Target, a heme-binding protein from Marinobacter nauticus: MQLVQAAVAKAEALDLKIAVSLASPSGEVVAFVKMHGALLVSVEMSEIKARSAAGLGIDAEVTEKMLDSFPLRVRDGLLRTKSVCLVRGGLPIFYKGALVGGMGVSGGTEEQDLECARESLCSVPDFSTRPI

Starting binder, an antibody Fv with heavy and light variable domains: VH: DVQLQESGPSLVKPSQTLSLTCSVTGDSVTSGYSSWIRKFPGNRLEYMGYVYRNFYIDYNPSLKSRISITRDTSKNQYYLDLNSVTTEDTATYYCANKGFRYWGQGTLVTVSA VL: DIVLTQSPATLSVTPGNSVSLSCRASQSISRELHWYQQKSHESPRLLIKYASHRLSGIPSRFRGRGRGTRFRLSINSVETEDFGMYFCQQDYSEPFTFGGGTKLEIK

The two are predicted to dock like this:
């Protein structure tokens, strides 16, 4: 899939070993790649990031702002699930303006992971990180 | 195909609330960002805010204390309320859906005594 | 807030000539920069998303490029229908912001 290839290509340009997961809006992982040498924890984190972005249709920064407006007990309750992630590196996937899933990248710093995901979604026609 | 149409008063007095409606056809108001943008005299565009799904709202910090964006999914409409207007709020107001891909035709709102 | 600075403010051109419009961001916005055209008495029209991706139906004489903080929109062989305002807009982070615009006018 072009999205996964673009994310891996960016990781190679940054000299990173990443795991990339694509999740459907229902939370199912529909594509996964682990670069040789990527850490085991990156596999799980890529899935969690992808699932959070797919389910909410927003990135971790927006998710954090949303949760900061909730009572602390509600925030804590949601964060104890495996469906909400505040670690950056996950982006929602929109195709022609419709939410079709989420991408999660793990293996570098939060900024590097996010850069890989952004490069993928911004470089492939008709895909976007926002509903446009 | 997606069409948006703004409606509401063209003249509002200072200190009153400016209220506008965006009617959407050809797509759901819940399918993307339901946004408002305004264009001042002099061709300056300002993002006002958006509502996304049922749980997230973003307002431009410059308007945060005065702006409200709400939706009625049964009518496929969304609304702008801007409180305590001044003459500096005179602008053409646009609604936009799917981010800023589809725009309404715009409605000029003049704020004057 | 991310500030987008467009230059020049006005660009006078004879039809048939080529032009380039600049948009500079106050911080890196990756490729999350979009270009709009607004003709008199019309709503803005999205031309290019993500710095370089022309929308369907946009003539090939419009070309965008850039990443990070510096972006350009080129129009090769300007036609009379191209005159109007051009805006850049970022959606890298909220609040979304627009550049001040470049007016493209007949010389």
């Amino acid at each position: 899939m072009q999205l996964v290839q673009a994310a891996v290509a960016k990781a190679e340009a940054l000299d990173l070993k990443i795991a990339v997961s694509l999740a459907s809006p229902s939370g199912e992982v529909v594509a996964f790649v682990k670069m040789h040498g990527a850490l085991l924890v990156s596999v799980e984190m890529s899935e969690i990031k992808a699932r959070s972005a797919a389910g909410l249709g927003i990135d971790a920064e927006v998710t954090e702002k949303m949760l900061d407006s909730f009572p602390l007990r509600v925030r804590d309750g949601l964060l104890r699930t495996k469906s909400v992630c505040l670690v950056r590196g996950g982006l929602p996937i929109f195709y022609k303006g419709a939410l079709v899933g989420g991408m999660g990248v793990s293996g570098g710093t939060e900024e590097q992971d996010l850069e890989c995901a952004r490069e993928s979604l911004c470089s492939v026609p008709d895909f976007s990180t926002r509903p446009i | 195909d997606v069409q948006l149409q703004e409606s509401g008063p063209s003249l509002v007095k200072p200190s009153q609330t400016l209220s506008l409606t965006c009617s959407v056809t050809g797509d759901s108001v819940t399918s993307g960002y339901s946004s408002w943008i305004r264009k001042f005299p002099g061709n300056r565009l300002e993002y006002m805010g958006y509502v996304y799904r049922n749980f997230y709202i973003d307002y431009n910090p410059s308007l945060k204390s005065r702006i409200s964006i709400t939706r009625d999914t049964s009518k496929n409409q969304y609304y702008l309320d801007l409180n305590s207007v001044t003459t500096e709020d005179t602008a053409t107001y646009y609604c936009a859906n799917k981010g800023f891909r589809y725009w309404g035709q715009g409605t000029l709102v003049t704020v004057s005594a | 807030d991310i500030v987008l600075t467009q230059s020049p403010a006005t660009l006078s051109v004879t039809p048939g000539n080529s032009v380039s419009l600049s948009c500079r961001a106050s911080q890196s916005i990756s490729r999350e920069l979009h270009w709009y055209q607004q003709k008199s008495h019309e709503s803005p029209r999205l031309l290019i998303k993500y710095a370089s991706h022309r929308l369907s139906g946009i003539p090939s004489r419009f070309r965008g490029r850039g990443r990070g903080t510096r972006f350009r929109l080129s129009i090769n062989s300007v036609e009379t229908e191209d005159f109007g305002m051009y805006f850049c807009q970022q959606d890298y982070s909220e609040p979304f912001t627009f550049g001040g615009g470049t007016k493209l006018e007949i010389k």

Numbering runs sequentially along each chain, and binder residues are marked heavy or light. All structures and binding effects described here come from prediction, not measurement.

The site spans two helical patches and the target's C-terminal tail. Heavy CDR-H2 covers the largely hydrophobic patch of target L56, I58, V62 and M66. The light chain faces the other patch, where light E32 pairs with target R118, and light R31 and R67 pair with target E119. Both chains meet the tail, target S128 to I132, with heavy Y33 and light D91, E94 and F96 gathered around its R130.

## Variant 1: heavy 34 and 99

Heavy S34→W with heavy G99→F may render the binder more potent than the starting design, according to the prediction. In CDR-H3, heavy G99 offers only a backbone hydrogen bond to target P131. Phenylalanine trades this for a ring lying against target R130 and P131, both suitable partners for an aromatic face. Position 34 makes no lasting target contact in either form.

Nearby, heavy K98 reaches target P131 and light E94 gains a salt bridge to target K65, while heavy Y33 lets go of target R130. The new ring is a plausible source of the gain, though an indirect effect of heavy W34 cannot be excluded. Both substitutions enter the running best.

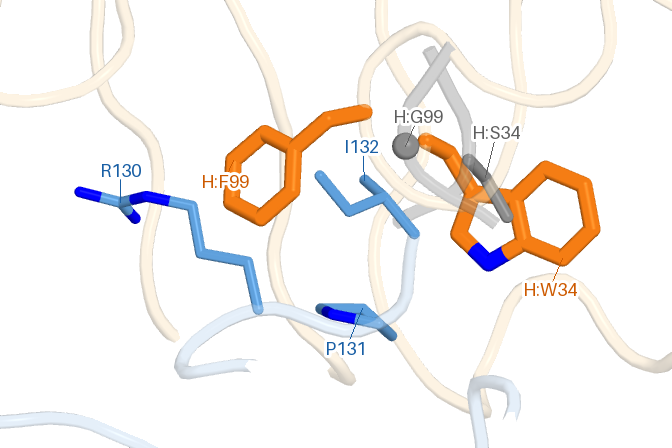
Heavy G99→F and S34→W with target R130, P131 and I132, showing old side chains in gray, new ones in orange and target residues in blue. In every panel, a dashed line is a polar contact in that particular model; the discussion ignores those that don't recur across predictions.

## Variant 2: heavy 98 and 99, light 94

Predicted binding after heavy K98→L, heavy F99→W and light E94→Q is much weaker. Heavy K98 and F99 previously rest against the target tail, and light E94 pairs with target K65. The variant has no reliable modelled placement, so its contacts cannot explain the loss. Crowding by tryptophan and the removal of charges are both possibilities. The running best stands.

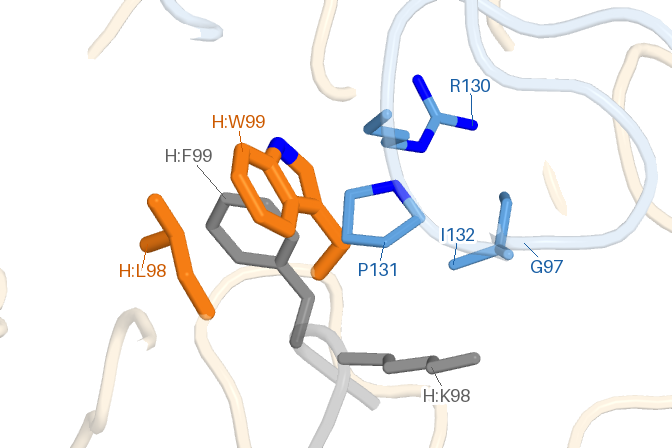
Heavy F99→W and K98→L with target G97, R130, P131 and I132.

## Variant 3: light 96

The computed outcome of light F96→W is no real change in binding. Either ring at this CDR-L3 position leans on target R130. Light H53 gains contacts with target C122 and P125, while light E94 comes near the like-charged target E61. The position appears to accept a larger aromatic without profiting from it, and phenylalanine stays.

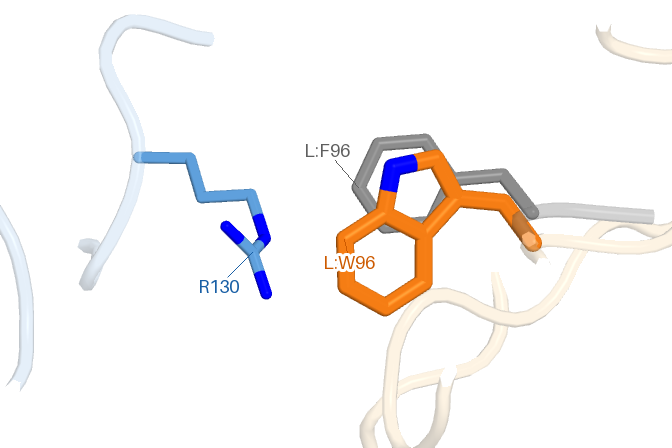
Light F96→W with target R130.

## Variant 4: heavy 33 and 98, light 91

Heavy Y33→F, heavy K98→G and light D91→G are predicted to make the binder more potent than the running best. Without its hydroxyl, heavy 33 in CDR-H1 loses a hydrogen bond to the target G57 backbone but adds target I58 to its contact with P131, a nonpolar setting that suits phenylalanine. Heavy G98 only grazes the tail. Light G91 gives up a salt bridge to target R130 and keeps the backbone hydrogen bond.

Light E94 loses its pairing with target K65, but new hydrogen bonds link light E32 to target T129, and light Y50 and Y92 to target R130. Smaller side chains may let the tail settle into this network, though no substitution is isolated. All three are carried forward.

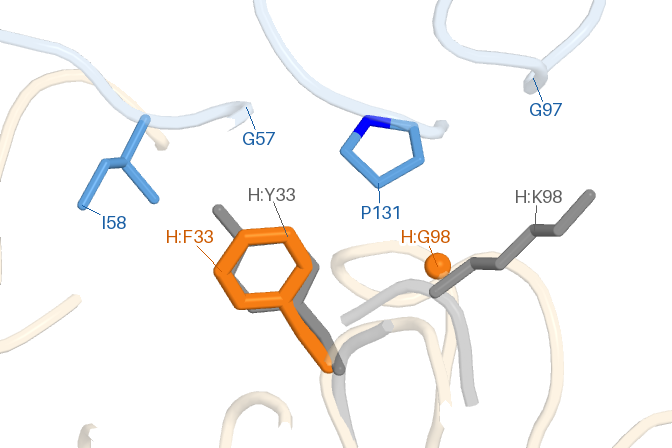
Heavy Y33→F and K98→G with target G57, I58, G97 and P131.

## Variant 5: heavy 55, light 32

Binding after heavy F55→V and light E32→P is expected to be far weaker. Heavy V55 still reaches target M66, as the phenylalanine does. In CDR-L1, light P32 keeps contact with target C122 but can supply neither the salt bridge to target R118 nor the hydrogen bond to T129. The light Y92 backbone also releases target R130. These polar losses are a likely cause, and neither substitution is kept.

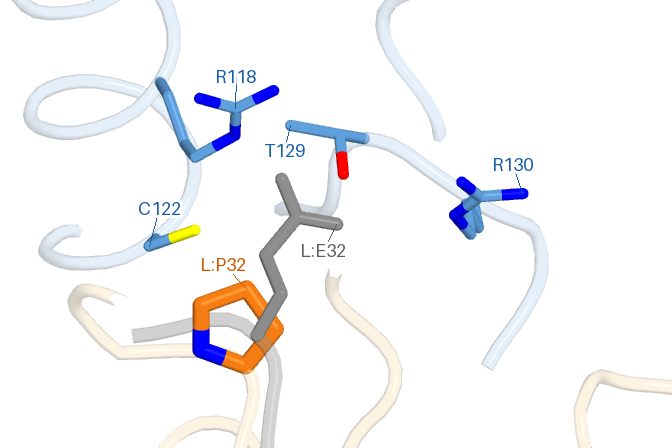
Light E32→P with target R118, C122, T129 and R130.

## Variant 6: heavy 55 and 99, light 32

The modelled outcome of heavy F55→W, heavy F99→G and light E32→D is a loss of binding. Heavy W55 adds target L56 to its contact with M66. Heavy G99, however, leaves the tail without its aromatic cover, and light H34, L46 and K49 lose hold of target I132. Light D32 preserves the salt bridge to target R118 but, being shorter than glutamate, misses C122 and T129. A looser grip on the tail may account for the result. The running best is unchanged.

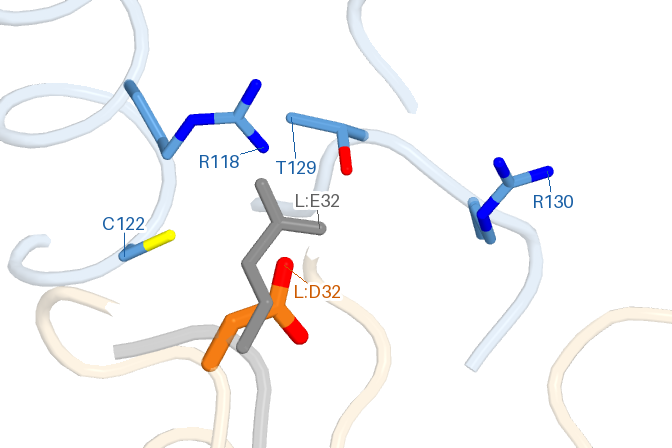
Light E32→D with target R118, C122, T129 and R130.

## Variant 7: heavy 55 and 101, light 32

Heavy F55→W, heavy R101→E and light E32→D may leave the binder far less potent, by the prediction. Heavy W55 now touches target L56 instead of M66. Light D32 again retains only the pairing with target R118, and light Y50 and Y92 lose hydrogen bonds to target R130.

Heavy R101 in CDR-H3 merely brushes target I132, and glutamate makes no sustained contact. Yet the loss exceeds that of variant 6, which shares the other two substitutions. The charge reversal may disturb the loop or repel the target's terminal carboxylate. Nothing is retained.

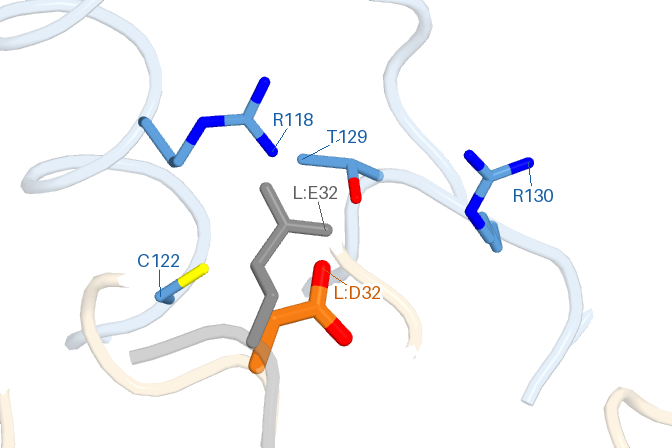
Light E32→D with target R118, C122, T129 and R130.

## Variant 8: heavy 56 and 99, light 96

Computed binding after heavy Y56→R, heavy F99→S and light F96→L is much weaker. In the running best, heavy Y56 lies across target V62, K65 and M66, while both phenylalanines meet target R130. No trustworthy complex emerges, leaving the cause unresolved, although stripping aromatic rings from both regions could plausibly undo the fit. The variant is dropped.

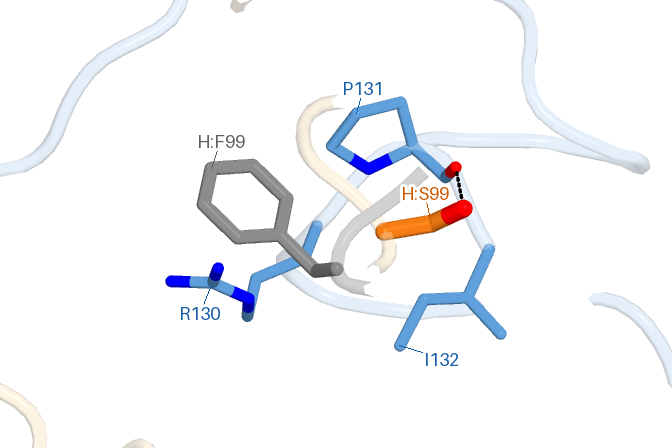
Heavy F99→S with target R130, P131 and I132.

## Variant 9: heavy 55, light 30 and 92

The predicted outcome of heavy F55→V, light S30→F and light Y92→W is a loss of binding. Heavy V55 holds on to target M66. Light F30 spreads over target R118, E119 and C122, where serine only skims R118. Light W92 stays against target R118 but loses the backbone hydrogen bond to R130, and light E32 and Y50 also lose bonds to the tail. The added bulk may cover the helix at the expense of that network. None is adopted.

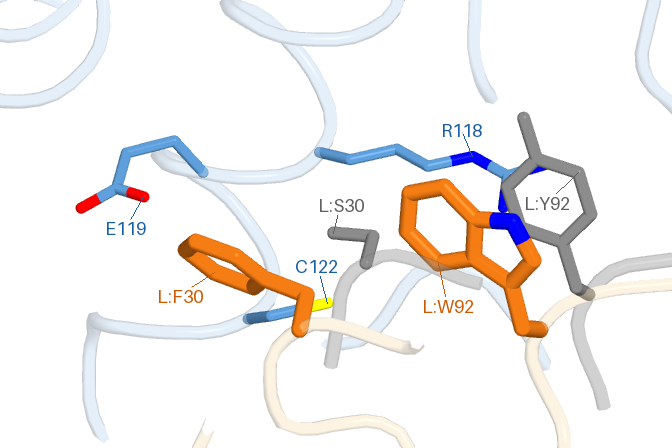
Light S30→F and Y92→W with target R118, E119 and C122.

## Variant 10: heavy 55, 99 and 101

Heavy F55→L, F99→Y and R101→G are expected to render the binder far less potent than the running best. Heavy L55 still meets target M66. Heavy Y99 keeps target R130 but shifts from P131 to I132, and heavy G101 lacks even the arginine's faint contact with I132. These modest changes do not explain so large a loss. As in variant 7, heavy R101 is replaced, hinting at a structural role. The running best holds.

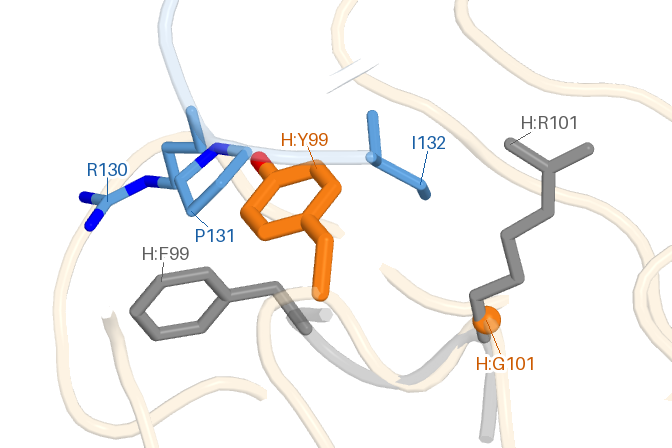
Heavy F99→Y and R101→G with target R130, P131 and I132.

## Variant 11: heavy 56, light 32 and 94

Modelled binding after heavy Y56→F, light E32→W and light E94→F is far weaker. The substitutions remove a hydroxyl at the hydrophobic patch, along with the carboxylates that pair light 32 with target R118 and light 94 with target R130. The binder's position becomes too uncertain to read new contacts. Losing acidic partners for these arginines is a reasonable suspect, and the variant is set aside.

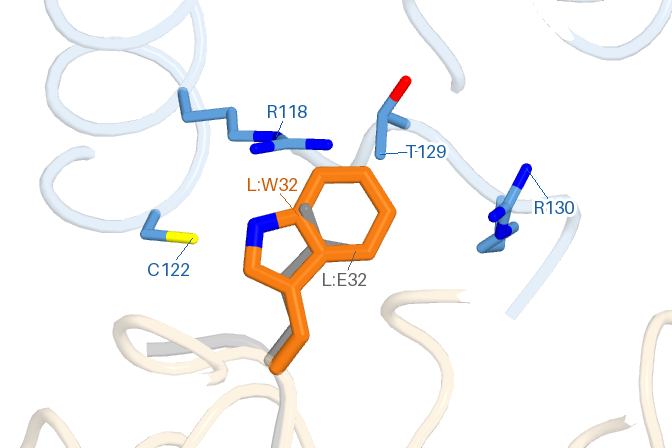
Light E32→W with target R118, C122, T129 and R130.

## Variant 12: heavy 98

The computed outcome of heavy G98→R is a gain in binding. Glycine hardly reaches target P131 and I132, whereas arginine lies along P131 and hydrogen-bonds to its backbone. A long side chain with a donor at its tip suits proline, which offers a nonpolar ring and a carbonyl acceptor. The gain belongs to this single substitution, which joins the running best.

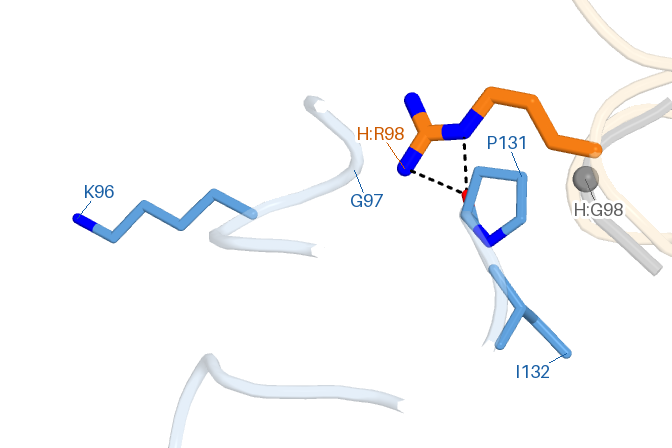
Heavy G98→R with target K96, G97, P131 and I132.

## Variant 13: heavy 33

Heavy F33→L may make the binder less potent, the model suggests. Phenylalanine spans target I58 and P131, but leucine reaches only P131. Heavy R98 also leaves P131 for the backbone of target K96, heavy Y52 moves its hydrogen bond from target L56 to G57, and heavy F99 picks up target I132. The ring seems to bridge the hydrophobic patch and the tail while keeping its neighbours in place. Phenylalanine stays.

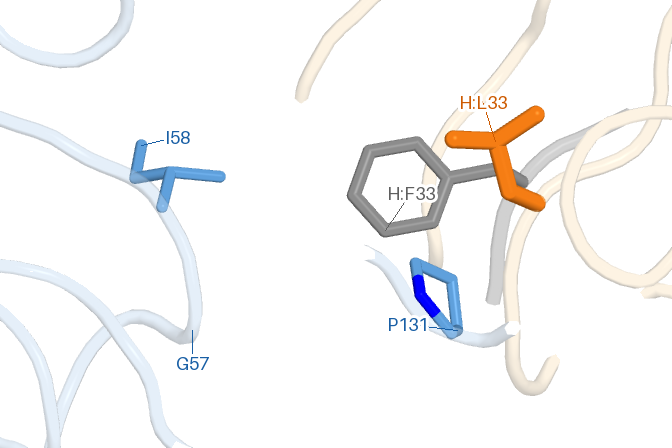
Heavy F33→L with target G57, I58 and P131.

## Variant 14: light 32, 92 and 94

Predicted binding after light E32→Y, Y92→V and E94→F is weaker. Light Y32 touches target R118, C122 and T129 and bonds to the R118 backbone, but forfeits glutamate's salt bridges to R118 and R130 and its hydrogen bond to T129. Light V92 keeps target R118 while losing the backbone bond to R130. Light 94 goes from marginal contact to none that lasts. A new hydrogen bond from light S30 to target E119 apparently does not compensate, and the variant is not kept.

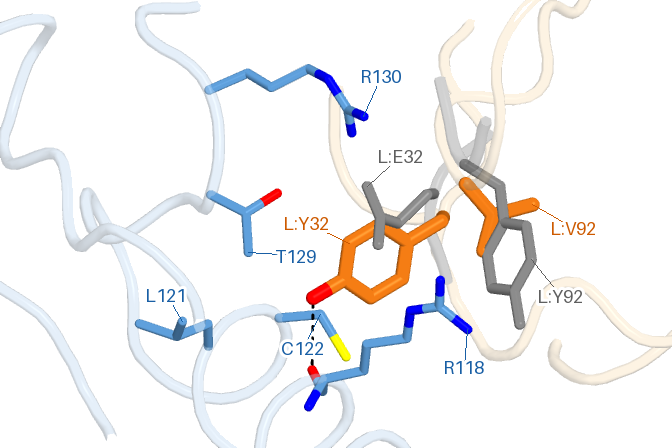
Light E32→Y and Y92→V with target R118, L121, C122, T129 and R130.

## The resulting design

The overall best is variant 12, which carries heavy Y33→F, S34→W, K98→R and G99→F, plus light D91→G. Its interface is modelled with confidence, and its predicted binding is far stronger than that of the start.

Final sequence: VH: DVQLQESGPSLVKPSQTLSLTCSVTGDSVTSGFWSWIRKFPGNRLEYMGYVYRNFYIDYNPSLKSRISITRDTSKNQYYLDLNSVTTEDTATYYCANRFFRYWGQGTLVTVSA VL: DIVLTQSPATLSVTPGNSVSLSCRASQSISRELHWYQQKSHESPRLLIKYASHRLSGIPSRFRGRGRGTRFRLSINSVETEDFGMYFCQQGYSEPFTFGGGTKLEIK

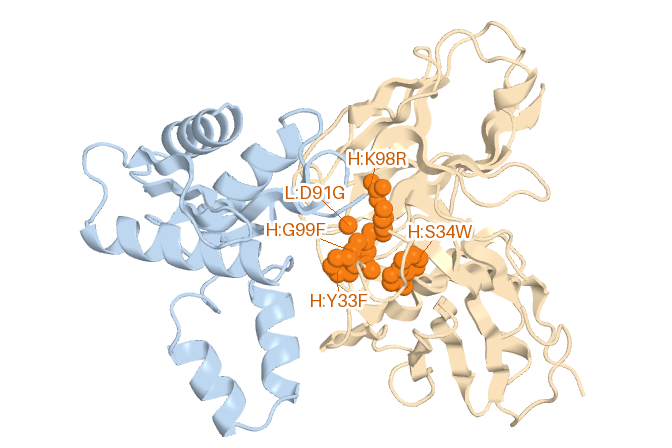
The whole final complex, with the target in pale blue, the binder in pale orange and side chains that differ from the start as orange spheres.

The predictions favor a binder that holds the target's tail from both chains. On the heavy side, that means an aromatic ring at 33 spanning target I58 and P131, arginine at 98 bonding to the P131 backbone, and phenylalanine at 99 against target R130 and P131. Heavy Y52, F55 and Y56 cover the hydrophobic patch.

On the light side, the favored design has glutamate at 32, long enough to link target R118, T129 and R130, and arginines at 31 and 67 facing target E119. Light Y50, G91 and Y92 hydrogen-bond to the tail, light H34, L46 and K49 surround target I132, and light 96 takes either phenylalanine or tryptophan.

The predictions argue against leucine at heavy 33. They also caution against replacing light E32 or heavy F55, Y56, F99 and R101, although those losses all come from combined substitutions. Extra bulk is best avoided wherever it costs the hydrogen bonds around target T129 and R130.